# Editing a minibinder against a DUF3168 domain-containing protein

Target, a DUF3168 domain-containing protein: MLLSEVREYLKTKIECPQWYIGKIDATKEQCIGIYSIRGPRNHIALGGLENTSYSTKAISILVHWGKNANIAEQKAQEVFNVLFGQDAVIGGKRVIDFKMITTEPIGVGTDKNNIYEYVIEVNIIHER

Starting binder: NRIERELRRLYATYGLRAEYLYDLLRDQFSPEEALYYAQEFFRKNGAQAGIADIFAYYDEVLNQ

Modelled complex:
Amino acid sequence: MLLSEVREYLKTKIECPQWYIGKIDATKEQCIGIYSIRGPRNHIALGGLENTSYSTKAISILVHWGKNANIAEQKAQEVFNVLFGQDAVIGGKRVIDFKMITTEPIGVGTDKNNIYEYVIEVNIIHER
Amino acid sequence: NRIERELRRLYATYGLRAEYLYDLLRDQFSPEEALYYAQEFFRKNGAQAGIADIFAYYDEVLNQ
Repeated sequence: MLLSEVREYLKTKIECPQWYIGKIDATKEQCIGIYSIRGPRNHIALGGLENTSYSTKAISILVHWGKNANIAEQKAQEVFNVLFGQDAVIGGKRVIDFKMITTEPIGVGTDKNNIYEYVIEVNIIHER
Repeated sequence: NRIERELRRLYATYGLRAEYLYDLLRDQFSPEEALYYAQEFFRKNGAQAGIADIFAYYDEVLNQ
């Protein structure tokens, strides 16, 4: 599953002026970046166990959303809610589960431009 | 202990970004290593660095 396929899925659910893969332009007041930072580690090391029909895509979603704390928090929660508990097909593959790493978006304060930022960490469990 | 005192100082200085960065580093590194890299990040990038800078730094550290 590609980060660009995840981006295209999120674009169908979320209004956002600008989307990025593996970066952002922090000078934008509102944007969302999709990153592969925390990948699964032990898939290959398990050795030839029974064939599984599923893979995991670990992603981090950076919500970089303006100078109003309430608006930024609401946007971060919107992104969380389009994942948690939802059925989806991404890149032509059925999503089995969106495993949210935390119970809510991770608030991290503002950056050097006073833009509020949140991180959403999710493991996308999907058919191969 | 020394690591806990240094972490409290780092968090008091740099806030939630330091807390996030240390937690991220702890996925791959010992408490002492994670503390070192977190301190190094803020030394290089300053107090106002954003999450995108943290992600770029983490990727750099992992690829050394």

All structures and outcomes here were computed, so they describe predicted binding rather than measured affinity.

## F55K

Computed for F55K: much weaker binding to the target. In the parent sequence, F55 on helix 4 lay against target strand residues Y35, S60 and V119 and loop residue I37. With lysine there, no reliable complex emerged. This largely nonpolar patch probably suited a broad ring better than a flexible chain whose charge is costly to bury.

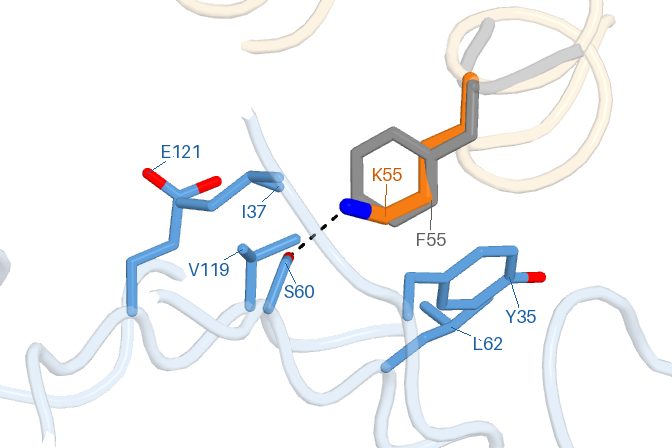
F55K near target Y35, I37, S60 and V119, with the old side chain gray, the new one orange and target residues blue. In every panel, a dashed line is a polar contact in that particular model; the description keeps to bonds found in a majority of the models.

## I51M

If I51M were made, binding would probably be about the same. Methionine at this helix 4 position kept isoleucine's packing against target L62, V108 and V119, and the backbone hydrogen bond to target E117. Neighboring contacts shifted only modestly. The site apparently accepted either hydrophobic shape, and I51 stayed.

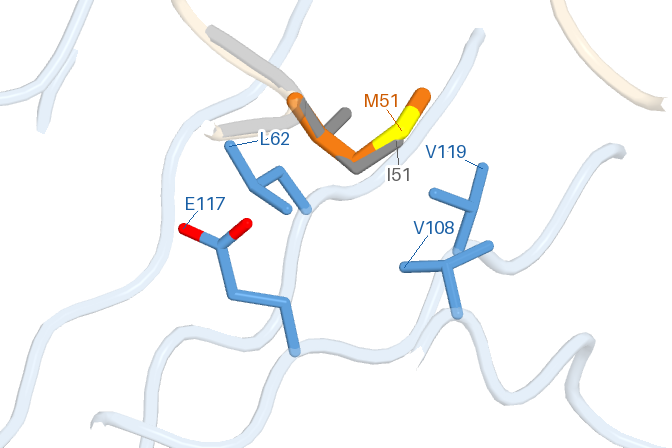
I51M with target L62, V108, E117 and V119.

## R17E + L24I + F55D

Evaluated as a set, R17E + L24I + F55D was predicted to bind far more weakly than the parent sequence. On helix 2, binder R17 had touched target V108 and hydrogen-bonded to the T110 backbone, while L24 had rested against target R38. The variant had no dependable placement. Reversing the charge at 17 and putting a carboxylate into the nonpolar site at 55 were both plausible causes, though neither was isolated.

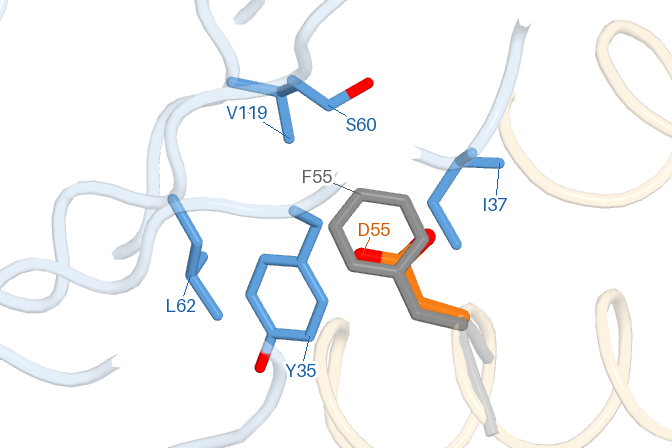
F55D, with the variant laid onto the earlier design's pose, near target Y35, I37, S60, L62 and V119.

## D27V + A52F + L62I

Judged against the parent sequence, D27V + A52F + L62I conferred greatly diminished predicted binding. No convincing complex was found. Valine could not replace the salt bridge from binder D27, on helix 2, to target R38. Phenylalanine may have crowded the spot where A52, on helix 4, met target I24. The binder's L62 had made no lasting contact, and the separate effects remained unknown.

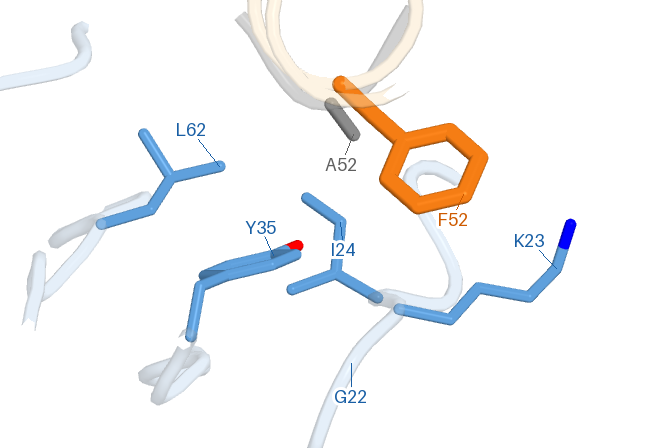
A52F with target K23, I24, Y35 and L62.

## L24M + I51K + F55V

Applied to the parent sequence, L24M + I51K + F55V strongly disfavored binding in the prediction. The variant could not be placed with certainty. Lysine brought a charge to where binder I51 had met target L62, V108 and V119, and valine offered much less surface than the F55 ring. Together these may have undone the hydrophobic core of the interface, although L24M could also have contributed.

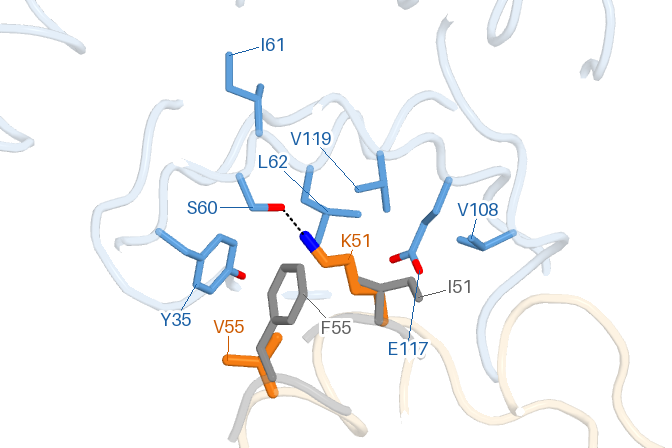
I51K and F55V with target Y35, S60, L62, V108 and V119.

## L16I + A52I

Computed for L16I + A52I: much weaker binding, with no trustworthy bound structure. Binder L16, on helix 2, had touched target V108, and A52 had touched target I24. Both edits were hydrophobic, so shape was a likelier problem than polarity. Isoleucine branches close to the backbone and may have fitted poorly at either site, especially in place of a small alanine.

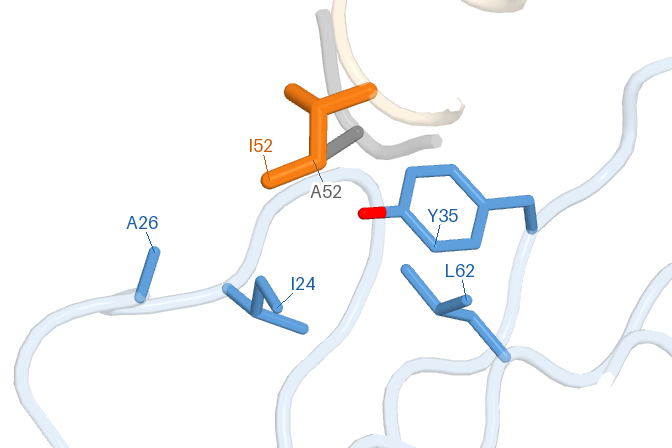
A52I with target I24, A26, Y35 and L62.

## L24W + G50H

If L24W + G50H were made, binding would probably be severely compromised. Binder L24 had lain against target R38, while G50, in the loop before helix 4, only grazed target D111 and E117. No credible arrangement emerged for the variant. Both edits added bulky rings, so crowding at either position was a possible explanation.

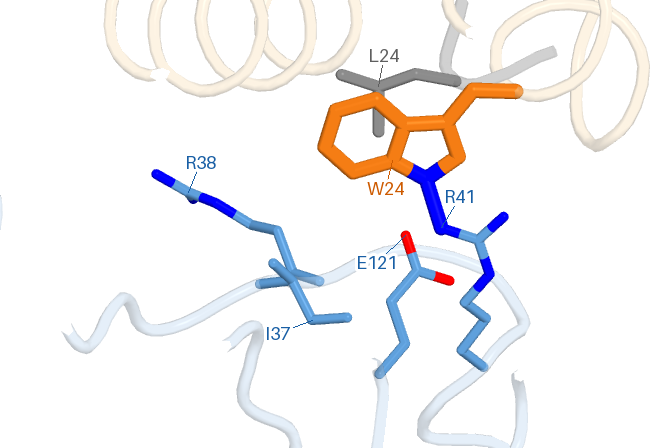
L24W with target I37, R38, R41 and E121.

## D23Y

Evaluated alone, D23Y was predicted to bind more weakly than the parent sequence. Binder D23, on helix 2, had formed a salt bridge with target R38. Tyrosine lay against target E121 instead, and binder I51 gained packing with target E117. The new contacts apparently did not repay the loss of an acidic partner for the arginine.

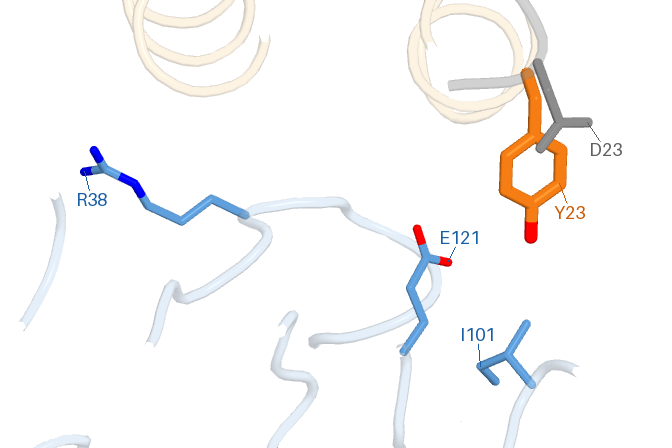
D23Y with target R38, I101 and E121.

## L16E + A52R + F55H

Judged against the parent sequence, L16E + A52R + F55H conferred far poorer predicted binding. The model found no reliable complex. All three binder positions had touched nonpolar target side chains: V108 for L16, I24 for A52, and I37 and V119 for F55. Each now became charged or more polar, which probably made that surface harder to bury, and arginine also added considerable bulk.

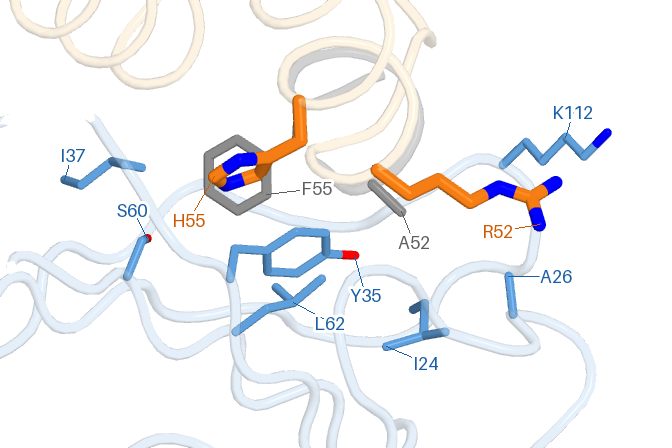
F55H and A52R with target I24, Y35, I37, S60 and L62.

## R9E + G50S + A52S

Applied to the parent sequence, R9E + G50S + A52S favored predicted binding, and all three edits were carried forward. Where A52 had touched target I24, S52 packed against target Y35 and hydrogen-bonded to it. Neither E9, on helix 1, nor S50 made a persistent contact.

Elsewhere, binder R17 gained packing with target D111 and a salt bridge to E117, while binder I51 lost its contacts with target E117 and V119. Serine plausibly supplied a polar partner without much bulk, but the gain could not be assigned to one edit.

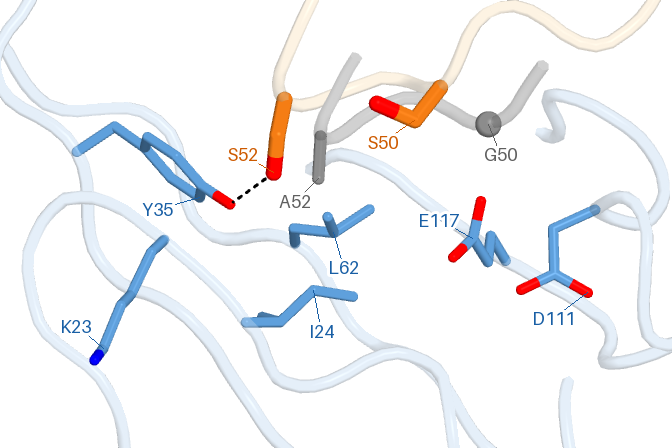
A52S and G50S with target I24, Y35, D111 and E117.

## Q48K

Computed for Q48K: tighter binding to the target. The binder's loop residue Q48 had met target K112 in the starting design but had no stable contact in the current parent sequence. K48 hydrogen-bonded to both the side chain and backbone of target T110 and lay along D111 and K112. Binder Q28 also gained a hydrogen bond to the target G39 backbone, while F55 lost touch with target V119.

Lysine's reach and positive charge probably suited this stretch around the acidic D111. K48 joined the parent sequence.

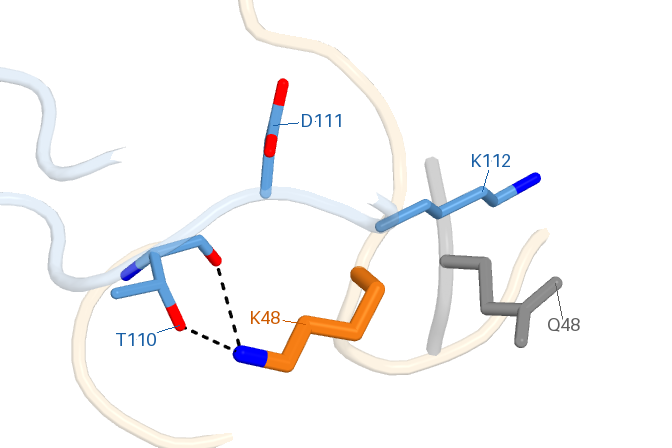
Q48K with target T110, D111 and K112.

## L16I + R17K

If L16I + R17K were made, binding would probably be greatly compromised. I16 still touched target V108. Binder R17 had hydrogen-bonded to the target backbone at V108 and T110, packed against V108 and D111, and paired with E117. K17 kept only the T110 bond, and binder Y20, K48 and S52 also lost contacts.

Lysine preserved the charge but lacked arginine's broad, flat array of hydrogen-bond donors. That was a likely cause, although L16I, now present in two poor variants, may have shared in it.

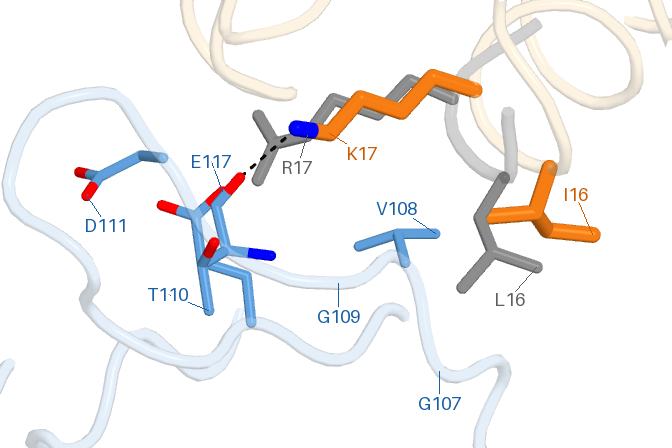
R17K and L16I with target V108, T110, D111 and E117.

## F55Y + D59E

Evaluated together, F55Y + D59E gave stronger predicted binding than the parent sequence, and both edits were kept. Y55 retained the ring's packing against target Y35 and S60, regained contact with I37, and hydrogen-bonded to S60. A turn along helix 4, D59 had lacked a steady partner, whereas the longer E59 reached target R38 in a salt bridge. Either change could have helped. Unlike the earlier replacements at 55, tyrosine added polarity while preserving the six-membered ring.

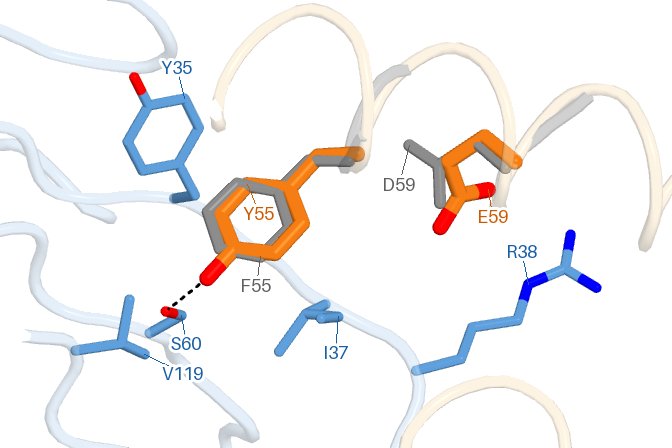
F55Y and D59E with target Y35, I37, R38 and S60.

## K48E

Judged against the parent sequence, K48E conferred diminished predicted binding. Glutamate still touched target K112 but lost lysine's hydrogen bonds to T110 and its packing with D111. A carboxylate cannot donate to a backbone carbonyl and may have been repelled by D111. Together with Q48K, this pointed to a preference for a long, positively charged donor.

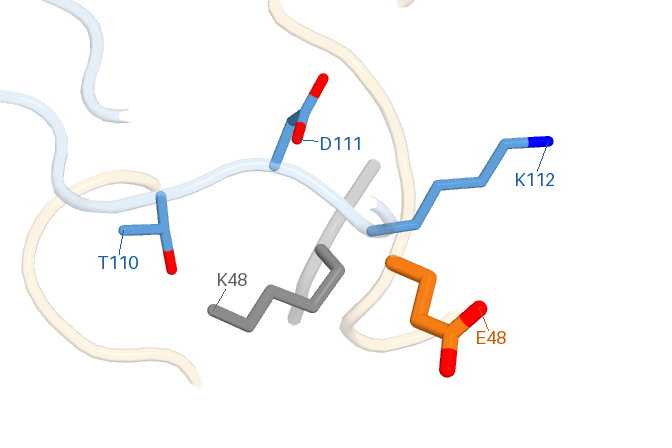
K48E with target T110, D111 and K112.

## L16M + Y55F

Applied to the parent sequence, L16M + Y55F disfavored predicted binding. M16 kept contact with target V108 and added G107. F55 held the ring's packing and added target V119, but lost the hydrogen bond to S60. The salt bridge from binder E59 to target R38 also disappeared. Extra packing apparently did not offset the lost polar contacts, which supported a role for the tyrosine hydroxyl without excluding an effect of L16M.

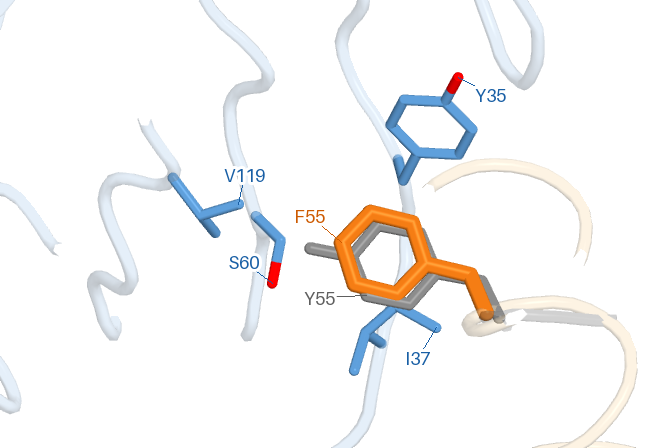
Y55F with target Y35, I37, S60 and V119.

## E59N

Computed for E59N: essentially unaltered binding. The binder's E59 salt bridge to target R38 gave way to an asparagine that merely brushed target S36 and R38. The bridge therefore seemed to contribute little, perhaps because water competed for the charges. By inference, F55Y was the likelier source of the earlier gain from F55Y + D59E. The parent sequence kept E59.

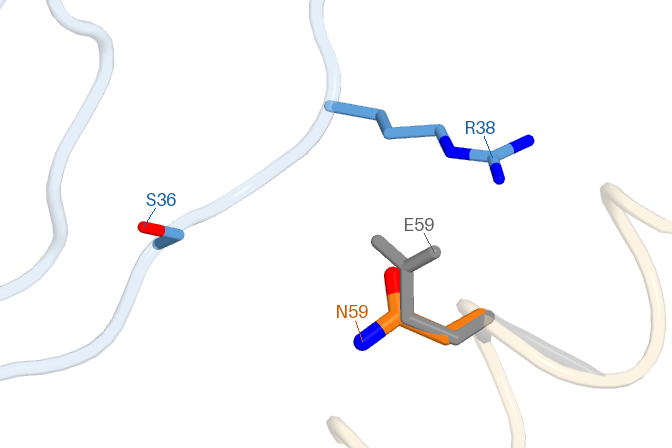
E59N with target S36 and R38.

## N63S

If N63S were made, binding would probably be little changed. Near the end of helix 4, binder N63 hydrogen-bonded to target R38, and serine did the same. Either small polar side chain appeared sufficient, and N63 was retained.

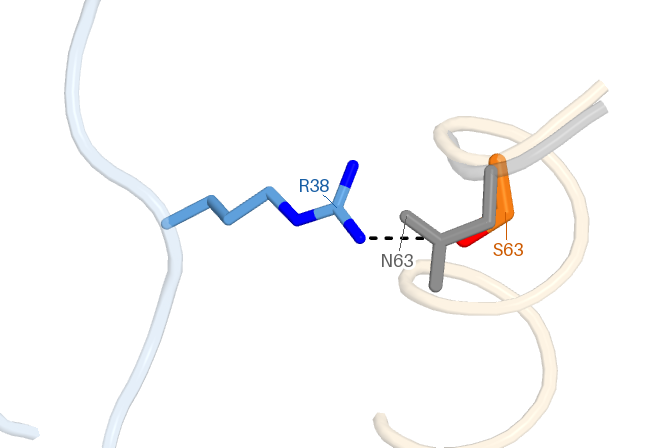
N63S with target R38.

## The resulting design

The best design carried R9E + Q48K + G50S + A52S + F55Y + D59E. It was predicted to bind far better than the starting binder, with a confidently modelled interface.

Final binder: NRIERELRELYATYGLRAEYLYDLLRDQFSPEEALYYAQEFFRKNGAKASISDIYAYYEEVLNQ

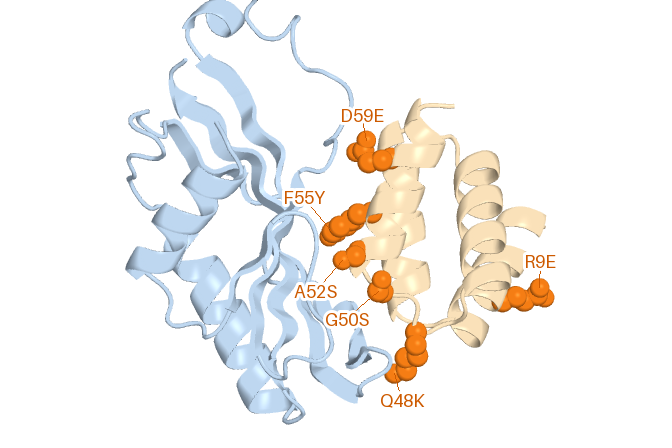
The final complex, with the target pale blue, the binder pale orange and side chains that differ from the start as orange spheres.

## What the predictions favored for this target

The predictions favored a hydrophobic center on the target's strands. Binder L16, Y20 and I51 covered target V108, with Y20 also reaching target I106, V119 and E121, and methionine was tolerated at 51. Position 55 did best with a six-membered aromatic ring against target Y35 and I37, preferably tyrosine bonding to S60. Position 52 appeared to suit a small residue, such as serine bonding to target Y35.

Along target V108 to K112 and nearby E117, long positive donors were favored: arginine at binder 17 and lysine at 48. Around target I37 to G39, binder L24, Y58 and L62 supplied packing, and Q28, Y58, E59 and N63 supplied polar contacts, with some latitude at 59 and 63.

The clearest edits to avoid were lysine at 55, glutamate at 48 and, in the starting design, tyrosine in place of D23. Combined edits also argued, less directly, against charge at 16 or 51, isoleucine at 16, bulk at 52, and any replacement of R17.